Engineer: The target is a DUF306 domain-containing protein from Rhodanobacteraceae: MRIHLLLFTLALAACTTAPVPPAHAAATVADSSNASTWPATLARYHWQLHDAVDSHGQRLDALFGLPDRPLQLDFADGRVRVRNACNNMGGSFLIVEDHLVVASMMHTMMACHDQTLMQRETTISNLLQSRPTLILSTIGNAPSLTLASDDGHTLTFTGNPVTETH

The starting design is a 66-residue minibinder: VLLLLFYYTKYKKDGYNYYYFKNDDYDLLFRVNSDDDGDDQLDDLLDFIYWMFVKDGDDPSSFFVA

A model of the two together, with the target as the first chain:
């Protein structure tokens, strides 16, 4: 047994104006451009599940049983968090070319009594750990995030802007 | 300032790493799906806990096993 003193101190954030790097509009340039630009774009939205299909194109209806609380992904500070599944889940992520890479998935170990939440947990955990192809678009009226695994699962999320209240 | 003091135990079972955090008020059990057994895994978990409790303001009691 290891005993570790975990101190969570809320440091007073000094409001400093850091220079904002100029945004480059060239979204079709080298793959390293994805790694430098996509994390910030991902962090601007709550990504709510809109559609999900398996390798045969059939809709994964089990994920949509609680339509008022859709499966959601949040991104911040190089980490992803899954909302509205059974357990709290997440981990650190990297963008490698056009893939989302989550090397370690962490989750709480609560008993799950809701079939929708349990299916969401299983599906999204497997997807995020599969190094899925990431398709990110902010063109049009609603931002879109698609994650596609090599086994043929494809989940599409719609972005709702994060509301900052200070 | 939010001050949370935890004991933790790390153990391996069925190829998964488990972290059990305990203090007078809370028991938190996490499973980490990774072959990696390094100190970076603990740092990632602590950042995730910080996100849940501090950044998002979630109630830790929602994580208890009944």

Where do they meet?

Analyst: Every structure and effect here comes from a computational prediction, not a measurement. The binder's third strand pairs with the target backbone from M105 to M109. Its helix lies across target M106 and N88 to G90, with acidic side chains facing target R79, R81 and R83. The binder also touches the target's N-terminal segment.

Engineer: What does F63->Y do in the binder's C-terminal loop?

Analyst: Predicted affinity increases, making this variant the incumbent. Phenylalanine rests against target N88, while tyrosine also reaches T108. Its hydroxyl plausibly suits these polar neighbors while the ring preserves the packing. Binder D58 also gains a hydrogen bond to N88.

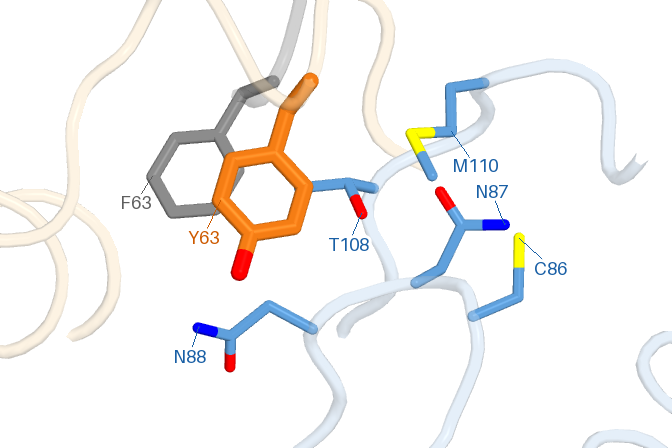
F63->Y near target N88, T108 and M110, with the old side chain gray, the new one orange and target residues blue. The close-ups each come from a single predicted structure, whose polar contacts are dashed; some don't hold up in repeat predictions, and the text doesn't count them.

Engineer: And D58->E, in the same loop?

Analyst: It scores about level with the incumbent and is not kept. Aspartate hydrogen-bonds to target N88, whereas the longer glutamate only grazes it. Gains elsewhere, including a hydrogen bond from binder S34 to target S104, may compensate.

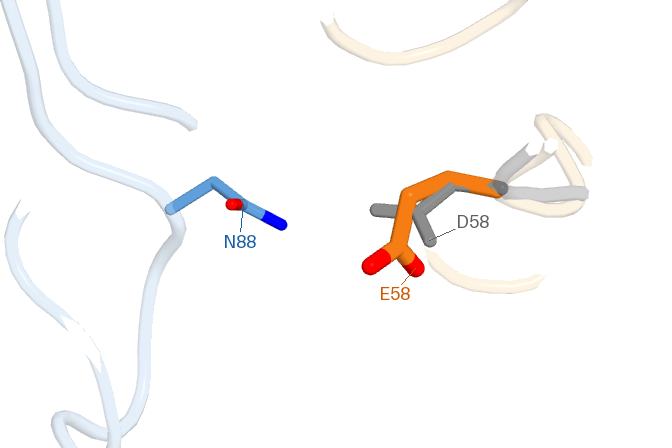
D58->E beside target N88, with the old binder laid onto the new pose.

Engineer: How about W51->Y on the helix?

Analyst: The modelled interaction gets weaker. Tryptophan lies against target D77, R79 and R81, but the tyrosine variant cannot be placed reliably. Perhaps the smaller ring covers those long arginine side chains less well.

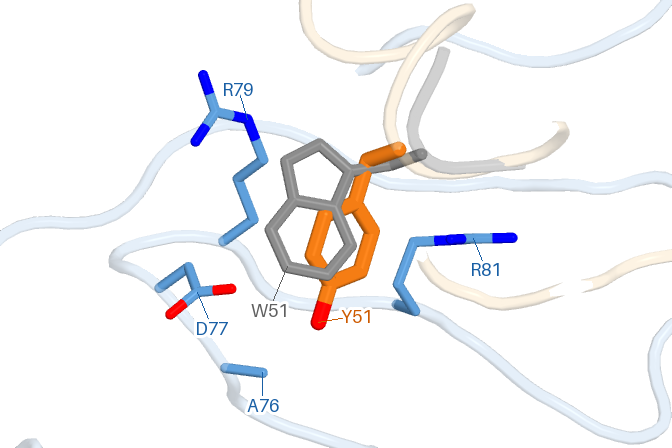
W51->Y with target A76, D77, R79 and R81.

Engineer: What happens next door, with M52->I?

Analyst: That is computed to be unfavorable. Methionine fits against target N88 and T108, which a shorter, branched isoleucine might struggle to reach. The variant's pose is too uncertain to confirm this.

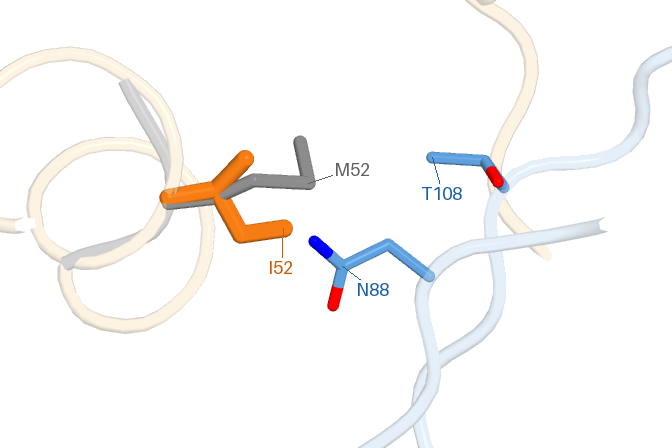
M52->I near target N88 and T108, with the variant laid onto the earlier pose.

Engineer: What about N33->D/D58->E together?

Analyst: The pair scores above the incumbent, and both mutations carry forward. On the third strand, binder N33 hydrogen-bonds to target S125 and Q129. D33 bonds to H107 and Q129, keeping the backbone pairing with M105, while binder E58 holds the bond to target N88. Since D58->E alone is neutral, the gain probably comes from aspartate, a good acceptor for histidine, or from the combination.

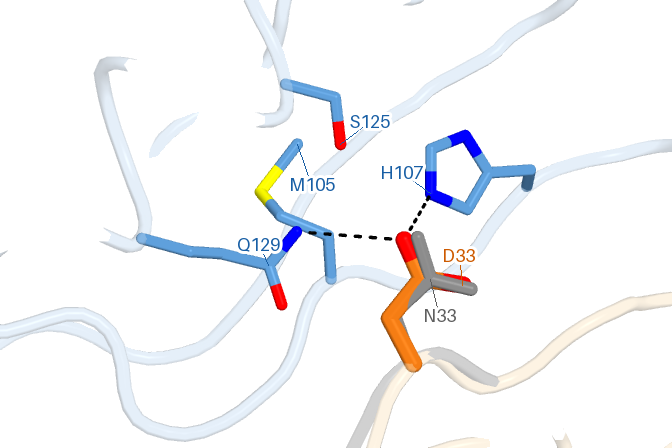
N33->D among target M105, H107, S125 and Q129, with the old binder laid onto the new pose.

Engineer: How does D36->L fare, in the loop after that strand?

Analyst: The predicted effect is positive, so L36 stays. Aspartate has no consistent target partner, and leucine merely brushes target S104. However, binder S34 and D44 gain hydrogen bonds to S104, although E58 loses its bond to target N88. Removing a charge from this acidic loop may help its neighbors settle.

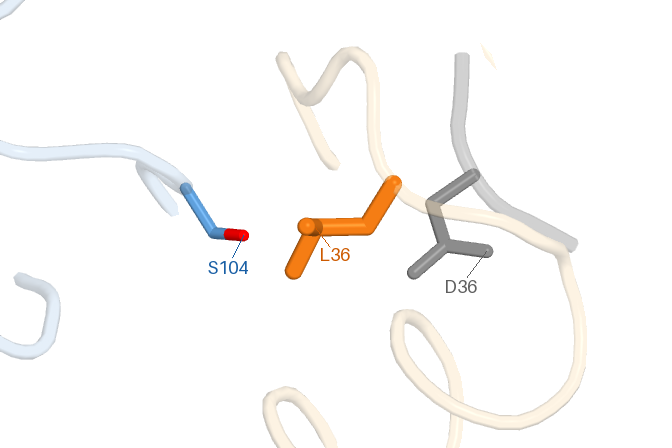
D36->L beside target S104.

Engineer: And S62->I, back in the C-terminal loop?

Analyst: The modelled interaction gets stronger, giving a new incumbent. Both side chains only skim target M110, so direct contact does not explain it. Elsewhere, binder R31 adds a hydrogen bond to target H107, and D33 trades its bond to that histidine for packing.

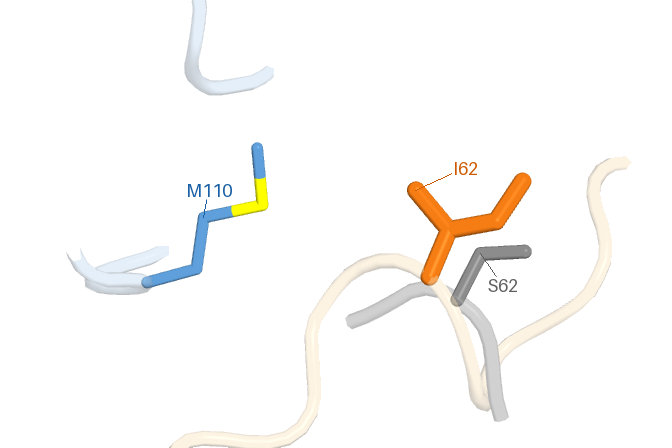
S62->I beside target M110.

Engineer: What does Y18->W do on the second strand?

Analyst: Predicted affinity decreases sharply. Either ring leans on target M109, and binder D44 loses its packing against target S104. The bulkier ring may be hard to accommodate, but the contacts hardly account for so large a drop.

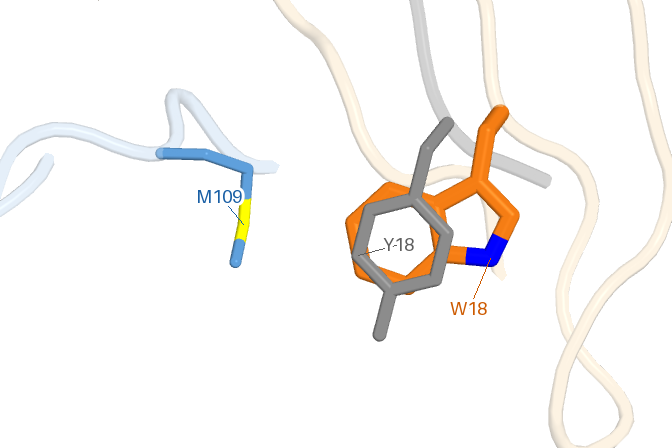
Y18->W beside target M109.

Engineer: How about F64->K, near the binder's end?

Analyst: It scores far below the incumbent. Neither residue does more than graze target M110, yet the pose shifts, and binder R31 and S34 lose hydrogen bonds to target H107 and S104, respectively. Phenylalanine may support the binder's own structure in a way that charged lysine cannot.

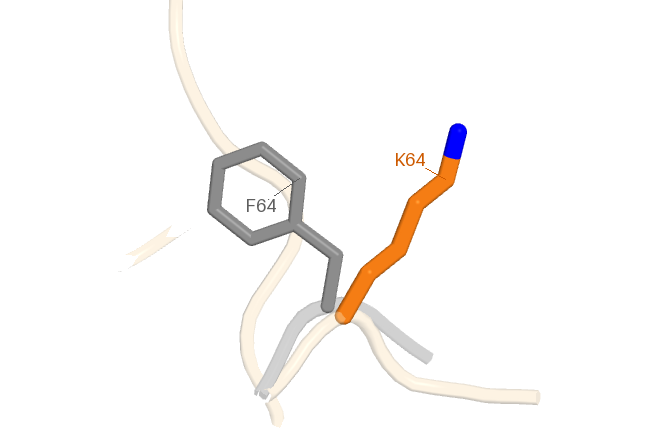
F64->K, with the old binder laid onto the new pose and no target residue close enough to draw.

Engineer: What comes of Y63->H?

Analyst: The predicted effect is strongly negative. Tyrosine now nestles against target N87, N88, T108 and M110. Histidine keeps T108 and M110 and hydrogen-bonds to N88, but gives up the packing on both asparagines. This patch seems to value a larger ring's coverage over an added hydrogen bond.

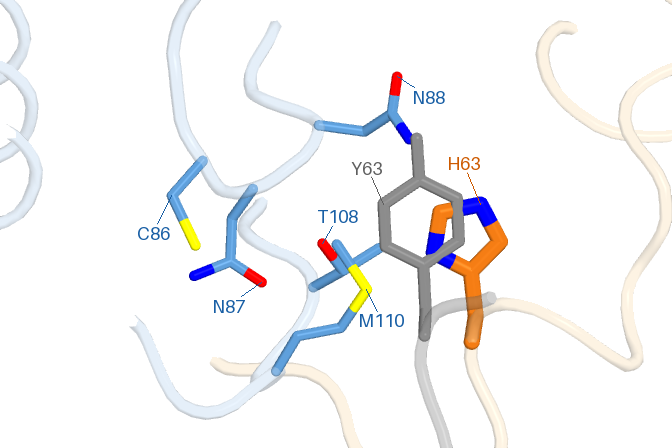
Y63->H among target N87, N88, T108 and M110.

Engineer: And F48->V, on the helix?

Analyst: The modelled interaction gets much weaker. Phenylalanine spans target N88, M89, G90 and M106, while valine scarcely reaches M106. Glycine has no side chain, so G90 probably leaves a flat surface that a ring can cover and a short branch cannot.

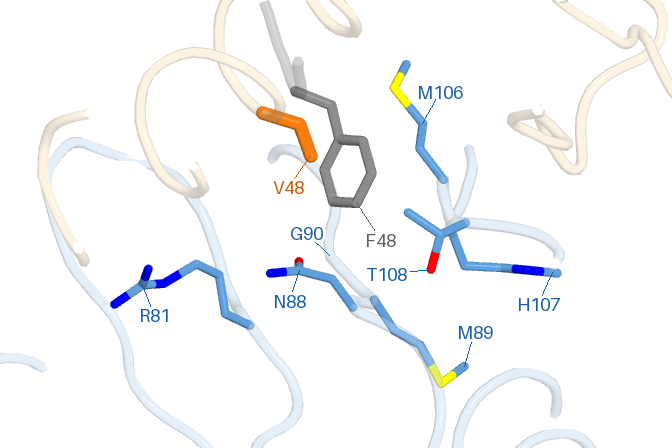
F48->V facing target N88, M89, G90 and M106.

Engineer: What about V65->I in the tail?

Analyst: Predicted affinity is essentially unchanged, and the incumbent keeps valine. Both residues sit at the fringe of target M109 and M110, where an extra carbon apparently finds little to do.

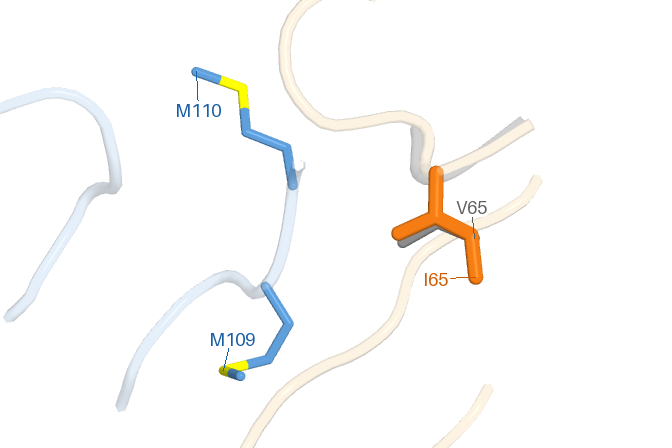
V65->I near target M109 and M110.

Engineer: How does R31->T fare on the third strand?

Analyst: It is computed to be highly unfavorable. Arginine pairs with the backbone of target H107, makes further hydrogen bonds to it, and lies along H107 and M109. The threonine variant has no dependable pose. Threonine generally suits strands, but probably lacks the reach needed here.

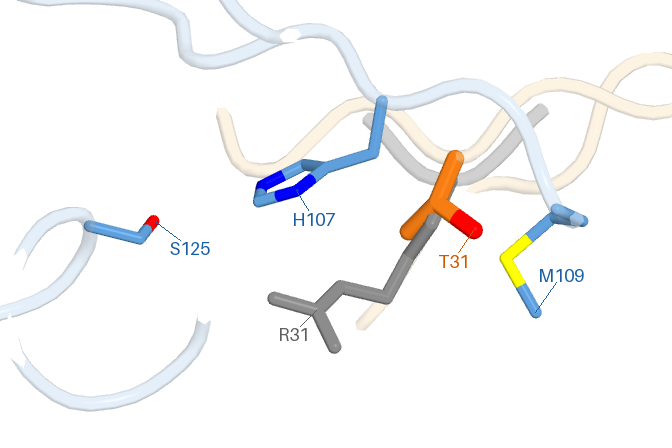
R31->T with target H107, M109 and S125.

Engineer: And F30->Q/S34->T, in that strand and the following loop?

Analyst: This variant scores far below the incumbent. Binder F30 rests on target T108, whereas Q30 meets S104 and M106. Binder S34 bonds to target S104, whereas T34 only brushes A103 and R131. The pose shifts, with binder D27 replacing L29 opposite target M109 and R31 losing its backbone pairing. The strand appears to slip out of register, though this variant cannot assign that to either mutation.

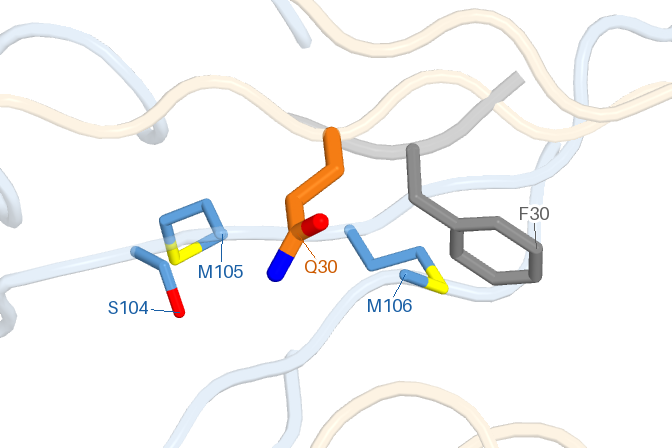
F30->Q near target S104, M105 and M106, with the old binder laid onto the new pose.

Engineer: What does S34->T do alone?

Analyst: Predicted affinity decreases, though less than with the pair. Threonine keeps serine's contacts with target S104 and adds a hydrogen bond to the A103 backbone, but binder R31 loses hydrogen bonds to target H107. The added methyl may nudge the strand. The comparison suggests that F30->Q adds to the pair's larger loss.

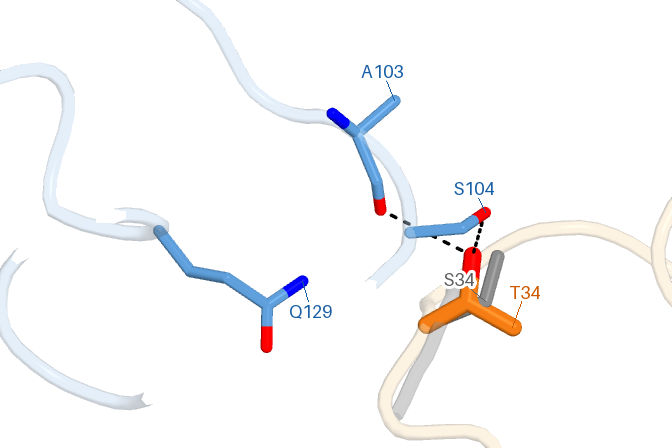
S34->T near target A103, S104 and Q129, with the old binder laid onto the new pose.

Engineer: What about R31->K/D44->S, on the strand and helix?

Analyst: The predicted effect is large and negative. Lysine retains the backbone pairing with target H107 and the packing against H107 and M109, but lacks arginine's additional hydrogen bonds. Binder D44 bonds to target S104 and presses against S104 and M106, while serine only skims R79 and M106. Either loss could matter, and the two are not separated.

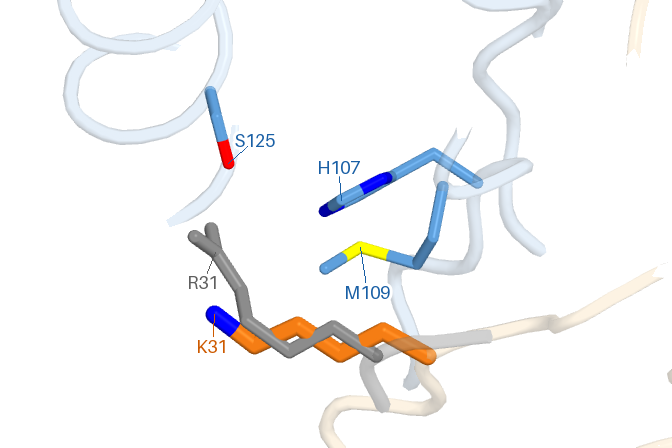
R31->K with target H107, M109 and S125.

Engineer: Which design comes out best overall?

Analyst: The incumbent carrying N33->D/D36->L/D58->E/S62->I/F63->Y scores far above the start, and its interface is predicted with confidence. Its sequence is: VLLLLFYYTKYKKDGYNYYYFKNDDYDLLFRVDSDLDGDDQLDDLLDFIYWMFVKDGEDPSIYFVA

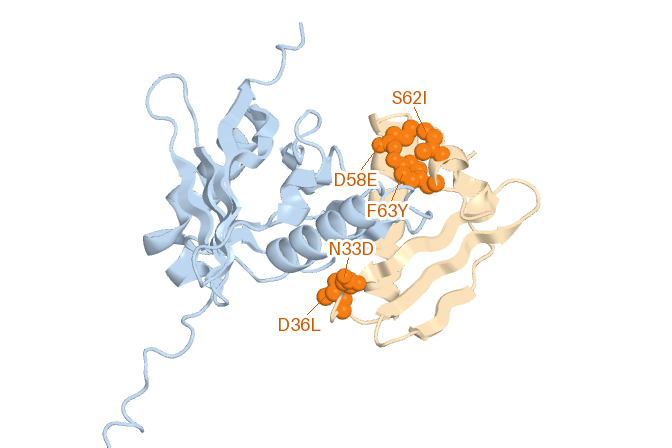
The final complex, with the target pale blue, the binder pale orange and side chains that differ from the start as orange spheres.

Engineer: So what does this target want from a binder?

Analyst: The predictions favor a strand held in register, with binder L29, R31 and D33 paired to target M109, H107 and M105. Along it, they favor arginine's reach and hydrogen bonding at 31, probably phenylalanine at 30, and aspartate at 33 in combination with E58. Serine is preferred to threonine at 34.

On the helix, they favor broad or long hydrophobic side chains: F48 over target N88 to G90 and M106, W51 against D77 and R79, and M52 against N88 and T108. Binder D47 and D56 form salt bridges with the target's arginines, though no variant tests them. In the loops, tyrosine is preferred at 63, and L36 and I62 are favored despite little direct contact.

The changes to avoid, by these predictions, are shrinking the rings at binder positions 48, 51 and 63, putting isoleucine at 52, and shortening R31. Tryptophan at 18 and lysine at 64 are also strongly disfavored, so even a position at the edge of the interface needs care.